Side-chain changes in a nanobody modelled against the Xre regulator

The surface covered by the nanobody centres on the end of one target helix, a short loop and the start of the next helix, with the target's lysine-rich C-terminal tail alongside. The target is the HTH-type transcriptional regulator Xre from an unclassified Pseudovibrio, possibly a single domain of it. All structures and effects on binding described here are inferred by computation, and none has been observed experimentally.

Target sequence: MEKAAKQYESIGNRLRLIRDHTGLTQQEFAEKHGFNRARYNHWETGLRRISLDCAYKIRETYDITLDYIYLGREAGLPQSFIQTISKPTTKK

Starting nanobody sequence: QVQLQESGGGLVQAGGSLRLSCAASGSLAGLVGYGWYRQAPGKEREFVATISWVGVTNYADSVKGRFTISRDNAKNTVYLQMNSLKPEDTAVYYCAVRLRESYYDPDYEQYWGQGTQVTVSS

Computed backbone of the complex, before any changes:
Amino acid sequence: MEKAAKQYESIGNRLRLIRDHTGLTQQEFAEKHGFNRARYNHWETGLRRISLDCAYKIRETYDITLDYIYLGREAGLPQSFIQTISKPTTKK
Amino acid sequence: QVQLQESGGGLVQAGGSLRLSCAASGSLAGLVGYGWYRQAPGKEREFVATISWVGVTNYADSVKGRFTISRDNAKNTVYLQMNSLKPEDTAVYYCAVRLRESYYDPDYEQYWGQGTQVTVSS
């Protein structure tokens, strides 16, 4: 499969940034929210789009907006999360 | 190259307290957080607590309210304050540093300390 050209890559990348905010592994993050780990990995890689019900759980835990998850809009994000997305990342 | 230097373990009476420290040094670009794990004899290593670089914490149910994880970003050090210790807390405690070293990695690179023994006598 063409993992690098996946339809939901932008959503998946933002999910990965959210998980970086928590410092949790995929297994730990999935367990915390009641997600199946393999399904969560498919969302993070962009193979599948996270469902609204599951995105809502993440919003309730961290106050990260659905507009950020699905659309990348940064308005209304918690300041601690803005620190996470402003931190230097490894090069692609 | 990441080096971890742990301290603070030892023998303590039930109900007592210990404070573990773990200082990280070396190539820490991409640091996302720290964790503490423990392993009792004959058991699998289990999650105790994590703290992200920005301070988001998570705890195992068995230690909530008794243990507190904290970090000092200026010193690249993570701490575990353990209060109200019980004999079942007896284990080797390991610190871990979590880095996202590669954009394409699905999960973190983890570097482990050597472990420090905590023994809680009744």

Numbering is sequential along each chain and follows no antibody scheme. Changes are always in the nanobody, and each mutant is built on and compared with the working design, the best sequence up to that point. At the outset, CDR3 lies over target Arg16 to Glu28, CDR2 reaches target His21 to Leu24 and the C-terminal region, and CDR1 meets target Asp20 and Lys87.

The first mutant, Ser52Thr with Tyr103Asp, underperforms in silico. Ser52 in CDR2 normally hydrogen-bonds to the backbone of target His21 and rests against Thr22, while Tyr103 in CDR3 lies against target Arg16 and Lys92. Aspartate might seem suited to these basic neighbours, but it gives up the ring's broad surface, and threonine adds a branch close to the target backbone. The mutant has no reliable pose, so either explanation is tentative.

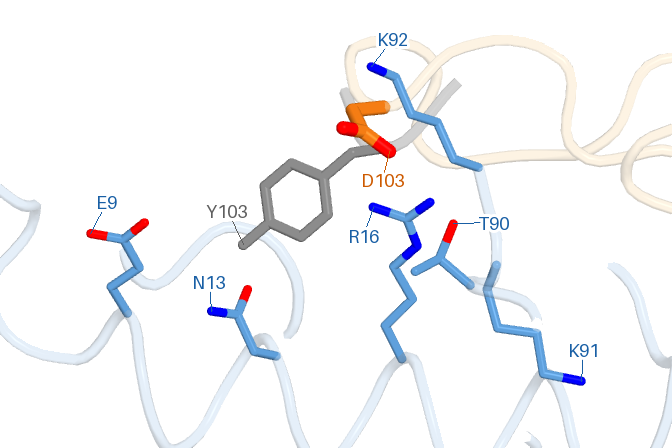
Tyr103Asp near target Arg16, Lys91 and Lys92, with the old side chain gray, the new one orange and target residues blue. The close-ups each come from a single predicted structure, whose polar contacts are dashed; the discussion ignores those that don't recur across predictions.

Combining Ser52Tyr and Val54Met in CDR2 is expected to reduce affinity greatly. Both enlarge compact residues, the serine at target His21 and Thr22 and the valine against target Gln83. Crowding is plausible, although the model cannot place this mutant with confidence.

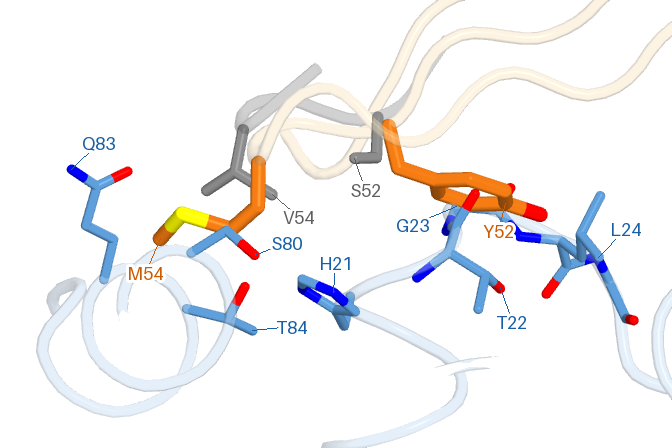
Ser52Tyr and Val54Met, laid onto the earlier design's pose, near target His21, Thr22 and Gln83.

With Val32Phe and Asp105Ser, the nanobody underperforms by a wide margin in silico. Val32 in CDR1 sits against target Asp20, whereas Asp105 in CDR3 only grazes target Arg16. The ring may be too large, or the lost negative charge may matter near this basic patch; no dependable pose emerges to distinguish the two.

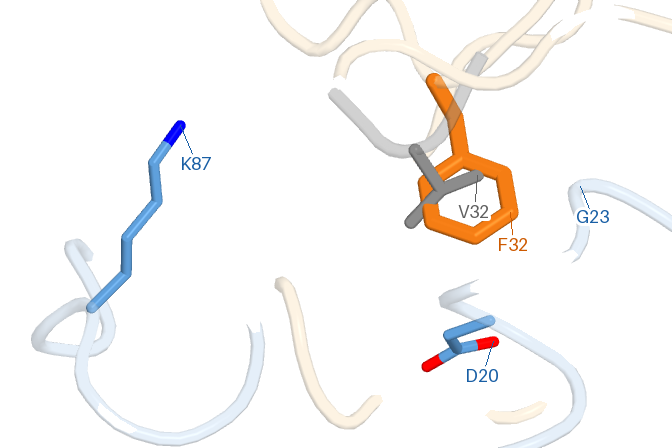
Val32Phe beside target Asp20, Gly23 and Lys87.

Leu31Phe together with Asp107Pro is also expected to reduce affinity sharply. Leu31 in CDR1 bonds to target Lys87 through its backbone, which phenylalanine could in principle still do. Asp107 in CDR3 forms a salt bridge with target Arg19, contacts Thr25 and hydrogen-bonds to the Gln26 backbone. Proline has neither a charge nor a backbone NH, making it the likelier cause, but the mutant's placement is uncertain.

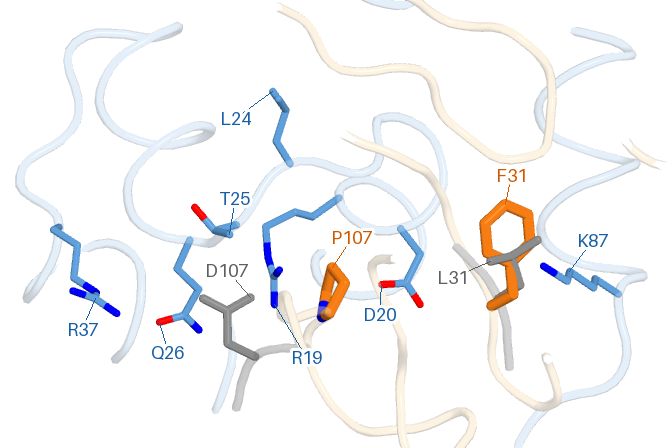
Asp107Pro and Leu31Phe, laid onto the earlier design's pose, with target Arg19, Thr25, Gln26 and Lys87.

The mutant carrying Leu31Asp and Glu101Ser falls far short of the working design in silico. Leu31 has its backbone bond to target Lys87, and Glu101 in CDR3 merely brushes target Thr90. Those contacts do not explain so large a loss, and there is no trustworthy new pose to inspect.

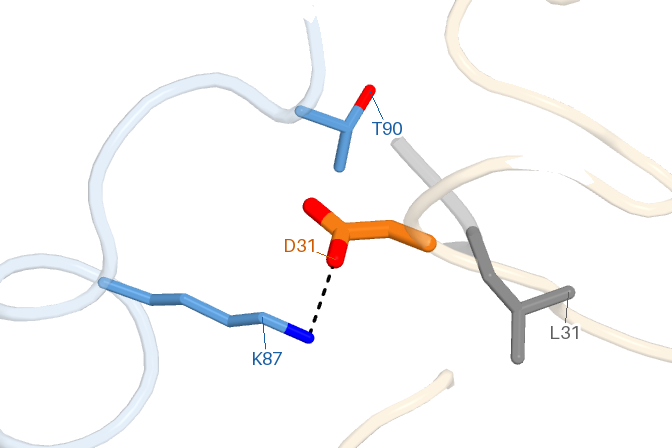
Leu31Asp near target Lys87 and Thr90.

Ser52Gly with Tyr103Asn is expected to reduce affinity. Glycine removes the hydroxyl available to the target His21 backbone, and asparagine offers less surface than tyrosine to target Arg16 and Lys92. The pose is again unresolved. Because this mutant and the first both alter the same two positions, their contributions cannot be separated.

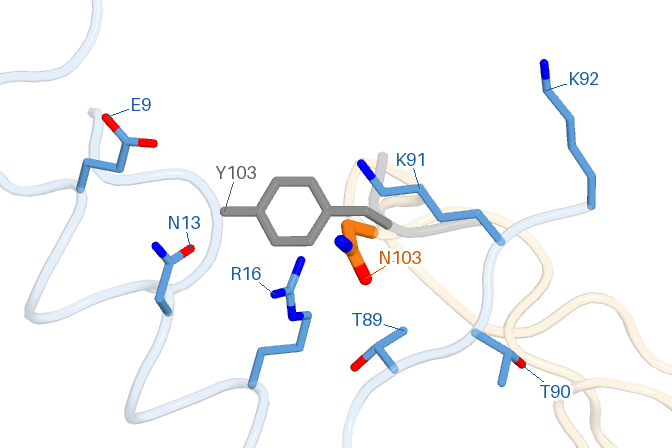
Tyr103Asn near target Arg16, Lys91 and Lys92.

Thr50Val and Trp53Tyr, both in CDR2, together outperform the starting sequence in silico. Thr50 scarcely reaches target Leu24, whereas valine packs against both Gly23 and Leu24. Exchanging a hydroxyl for a methyl group at nearly constant size probably suits this nonpolar spot. Tyr53 loses the tryptophan's contact with target Lys87 and finds no stable partner, so the contacts point to valine, although it is not tested alone. Both changes enter the working design.

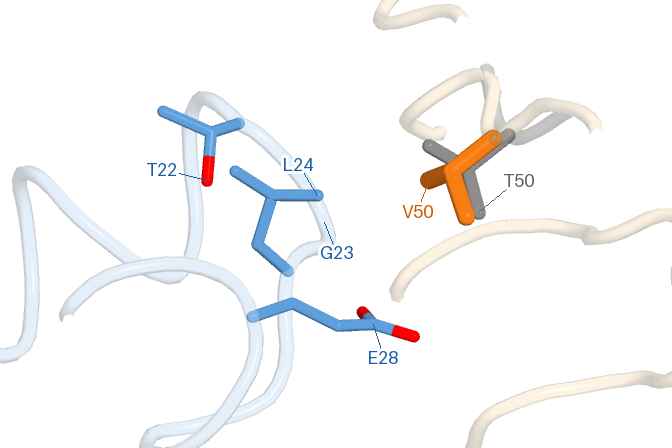
Thr50Val beside target Thr22, Gly23, Leu24 and Glu28.

The CDR3 pair Arg98His and Tyr104Arg leaves predicted affinity about unchanged. Histidine keeps the arginine's hydrogen bond to the target Gly23 backbone but loses its salt bridge to Glu28. Framework residues Tyr37 and Phe47 gain packing against target Glu28 and Leu24, respectively. Meanwhile, Arg104 loses the tyrosine's faint contact with target Arg16 and Lys92, and neighbouring Tyr103 also leaves them, perhaps because added positive charge is unwelcome there. Neither change is kept.

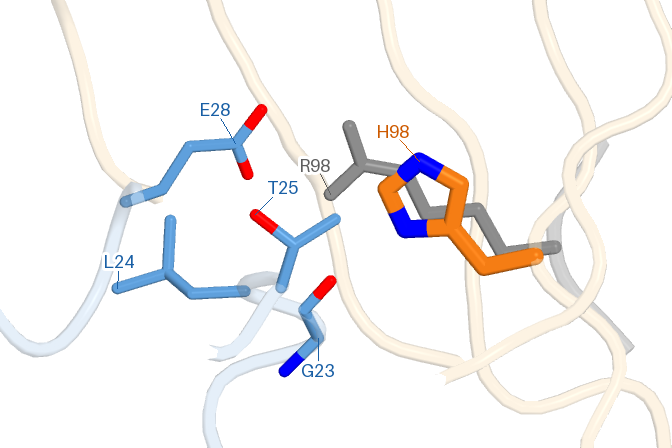
Arg98His near target Gly23, Leu24, Thr25 and Glu28.

Pairing Arg98His with Leu99Ile is expected to enhance affinity. His98 again keeps the Gly23 bond without the Glu28 bridge, and the same framework packing appears, suggesting that the shorter side chain lets the framework settle against the target. Binder Asn58 gains packing on target Lys32, while binder Tyr108 loses a hydrogen bond to target Arg19. Neither residue at position 99 contacts the target steadily, so any effect there is probably indirect. Both changes are carried forward.

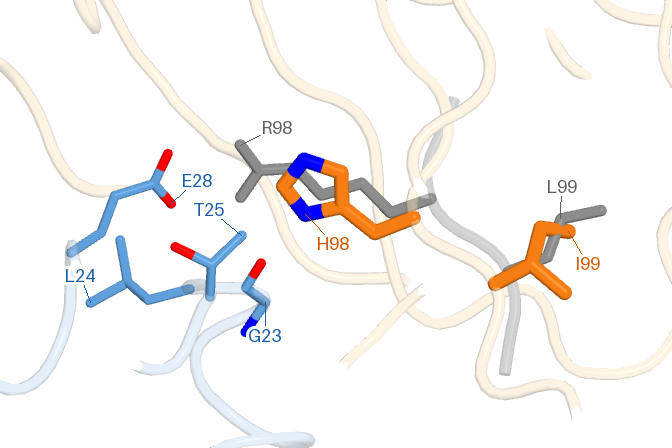
Arg98His and Leu99Ile, shown with target Gly23, Leu24, Thr25 and Glu28.

Introducing Arg100Phe and Tyr108Trp into CDR3 produces a mutant that underperforms severely in silico. Arg100 forms a salt bridge with target Asp20, despite lying close to the like-charged Arg16 and Arg19. Tyr108 hydrogen-bonds to target Asp20 and the Arg19 and Asp20 backbone, and lies against Leu24 and Thr25. No convincing pose remains, possibly because the bridge is lost or the larger indole does not fit.

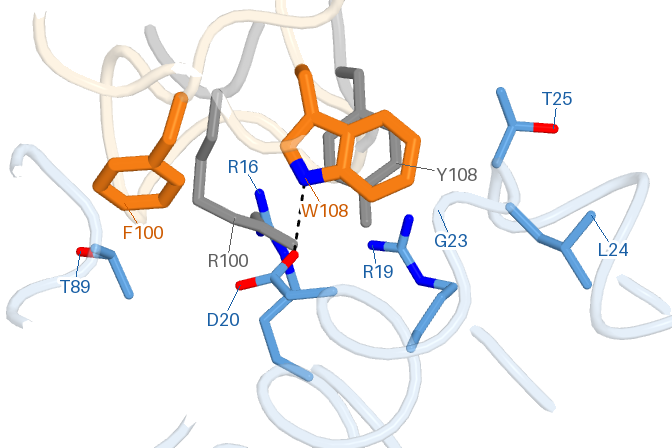
Arg100Phe and Tyr108Trp near target Arg16, Arg19, Asp20 and Leu24.

Asn58Tyr with Tyr108Phe performs on a par with the working design in silico. In CDR2, Tyr58 still packs against target Leu24 and Lys32 but lacks the asparagine's hydrogen bonds to Lys32 and Tyr62. Phe108 likewise loses its hydrogen bonds while covering target Gly23, Leu24 and Thr25. Binder Asp107 gives up contacts with target Thr25 and Arg37, and binder Leu31 and Ser102 gain contacts with the tail. Ring packing may therefore compensate for the missing hydroxyl at 108. The pair is not adopted.

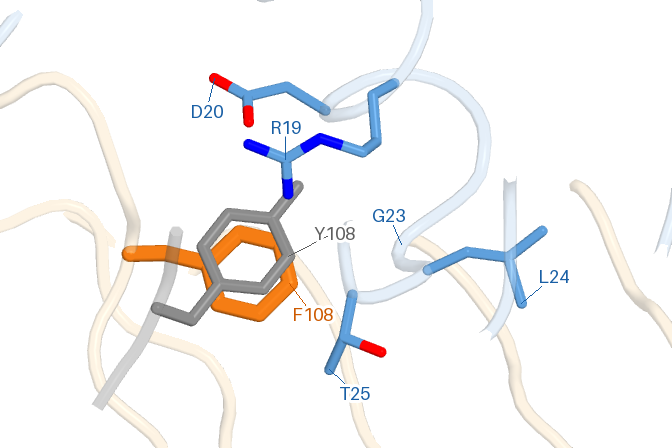
Tyr108Phe beside target Arg19, Asp20 and the Gly23 to Thr25 loop.

For Leu31Phe combined with Ser52Leu, affinity is expected to fall steeply. Leu31 now only skims target Thr89, whereas Ser52 retains its His21 backbone bond and Thr22 contact, and leucine cannot supply a side-chain hydrogen bond. As with every other replacement of Ser52, the pose is unreliable. This suggests a need for both small size and a hydroxyl, although a second change is always present.

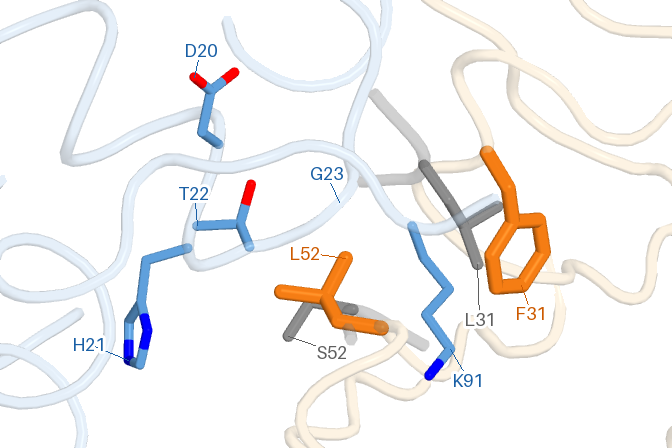
Ser52Leu and Leu31Phe, shown with target His21, Thr22 and Lys91.

Gly33Ala in CDR1 and Pro106Thr in CDR3 are together expected to enhance affinity. Alanine reaches target Gly23 where glycine made no lasting contact, plausibly filling a small gap. Thr106 keeps the proline's backbone bond to target Arg19 but not that to Gln26. Binder Tyr53 now hydrogen-bonds to the backbone of target Thr84 and Lys87, and binder Val32 meets target Thr89. These gains appear to outweigh contacts lost by binder Val56, Asn58 and Tyr108. Both changes are retained, with the credit undivided.

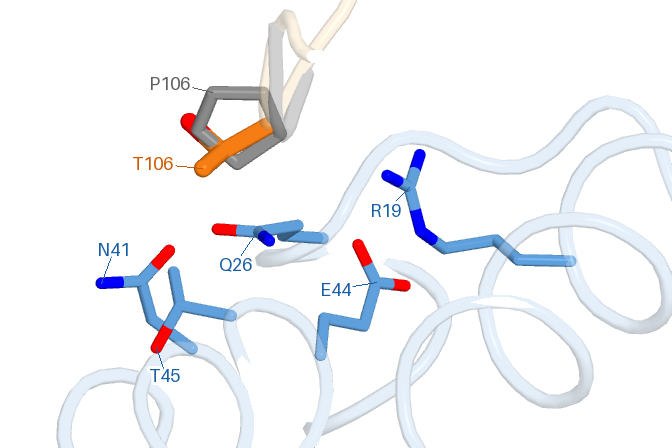
Pro106Thr near target Arg19, Gln26 and Asn41.

Leu31Phe with Gln110Leu makes no clear difference to predicted affinity. Phe31 grazes target Thr89 much as leucine does, and Leu110 in CDR3 firms up a marginal contact with target Thr25, while binder Tyr53 loses its bond to target Thr84. Phenylalanine thus appears tolerable at 31 in this background, which casts suspicion on its partners in earlier mutants. The working design stays as it is.

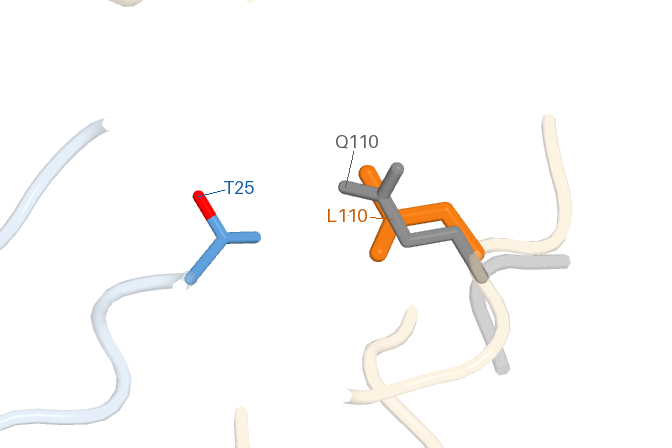
Gln110Leu beside target Thr25.

Reverting two positions with His98Arg and Thr106Pro is expected to reduce affinity substantially. Arg98 keeps the target Gly23 bond and regains the Glu28 salt bridge, and Pro106 keeps the backbone bond to target Arg19. However, binder Tyr37 no longer packs against Glu28, and binder Tyr53 loses both bonds to the target backbone. A restored salt bridge seems not to make up for a poorer fit elsewhere, and His98 and Thr106 remain.

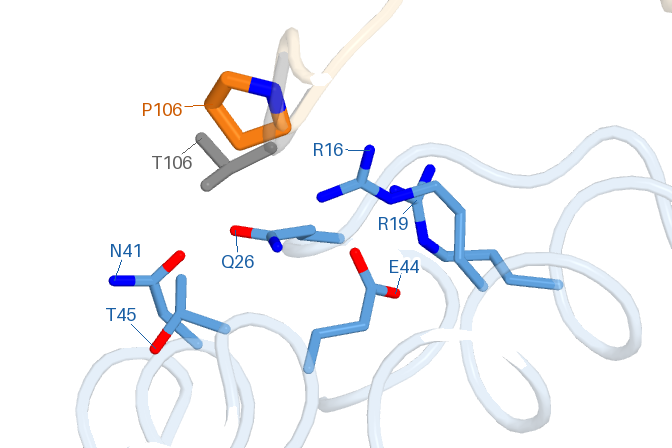
Thr106Pro near target Arg16, Arg19 and Gln26.

The CDR3 changes Glu109Asp and Gln110Leu neither outperform nor underperform the working design in silico. Neither acidic residue at 109 engages the target steadily, and this time leucine, like glutamine, only brushes target Thr25. Both positions appear peripheral, and the changes are set aside.

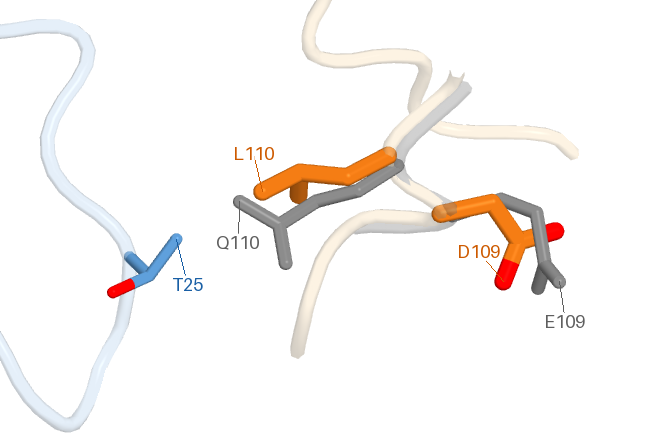
Glu109Asp and Gln110Leu, shown with target Thr25.

Tyr53Gln with Tyr108Met underperforms in silico. Gln53 loses the tyrosine's bonds to the target Thr84 and Lys87 backbone and its packing on Thr89. Met108 keeps contact with target Thr25 but none with Arg19 or Asp20. Given the tolerance of Phe108, the flexible side chains may lack the shape of a ring, though either change could account for the loss.

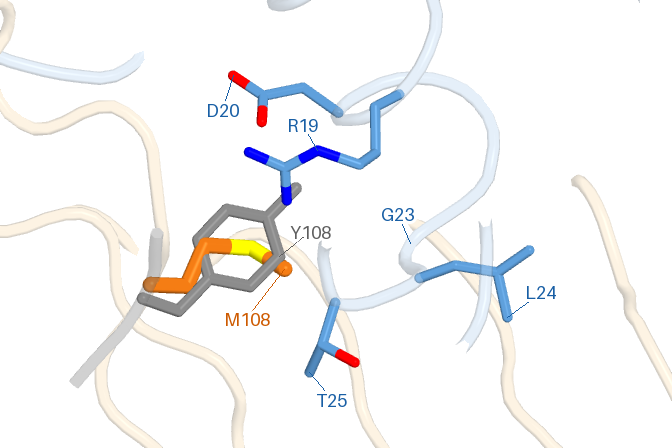
Tyr108Met beside target Arg19, Asp20 and Thr25.

The best design overall carries Gly33Ala, Thr50Val, Trp53Tyr, Arg98His, Leu99Ile and Pro106Thr. It far outperforms the starting nanobody in silico, and its interface is predicted with confidence.

Final nanobody sequence: QVQLQESGGGLVQAGGSLRLSCAASGSLAGLVAYGWYRQAPGKEREFVAVISYVGVTNYADSVKGRFTISRDNAKNTVYLQMNSLKPEDTAVYYCAVHIRESYYDTDYEQYWGQGTQVTVSS

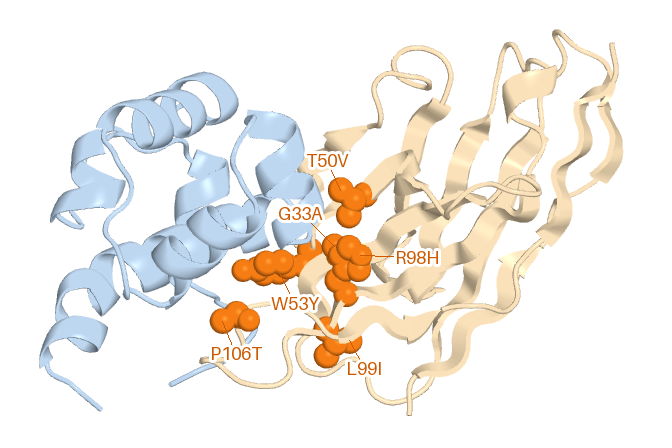
The whole final complex, with the target pale blue, the nanobody pale orange and side chains that differ from the start as orange spheres.

The predictions favor a binder that fits closely around the target's His21 to Thr25 segment. Small nonpolar side chains, Ala33 and Val50, cover target Gly23 and Leu24, while Ser52 and His98 hydrogen-bond to the backbone and framework Tyr37 and Phe47 pack against target Glu28. In CDR3, the favored arrangement places Asp107 against target Arg19 and Arg37, Arg100 against target Asp20, threonine at 106, and a tyrosine or phenylalanine ring at 108. Tyrosines at 53 and 103 engage the target's C-terminal region. With the caveat that every mutant carries two changes, the predictions argue against replacing Ser52, enlarging Val32 or Val54, removing the charges at 100 and 107, exchanging the interface tyrosines for nonaromatic residues, or restoring Arg98 and Pro106 together.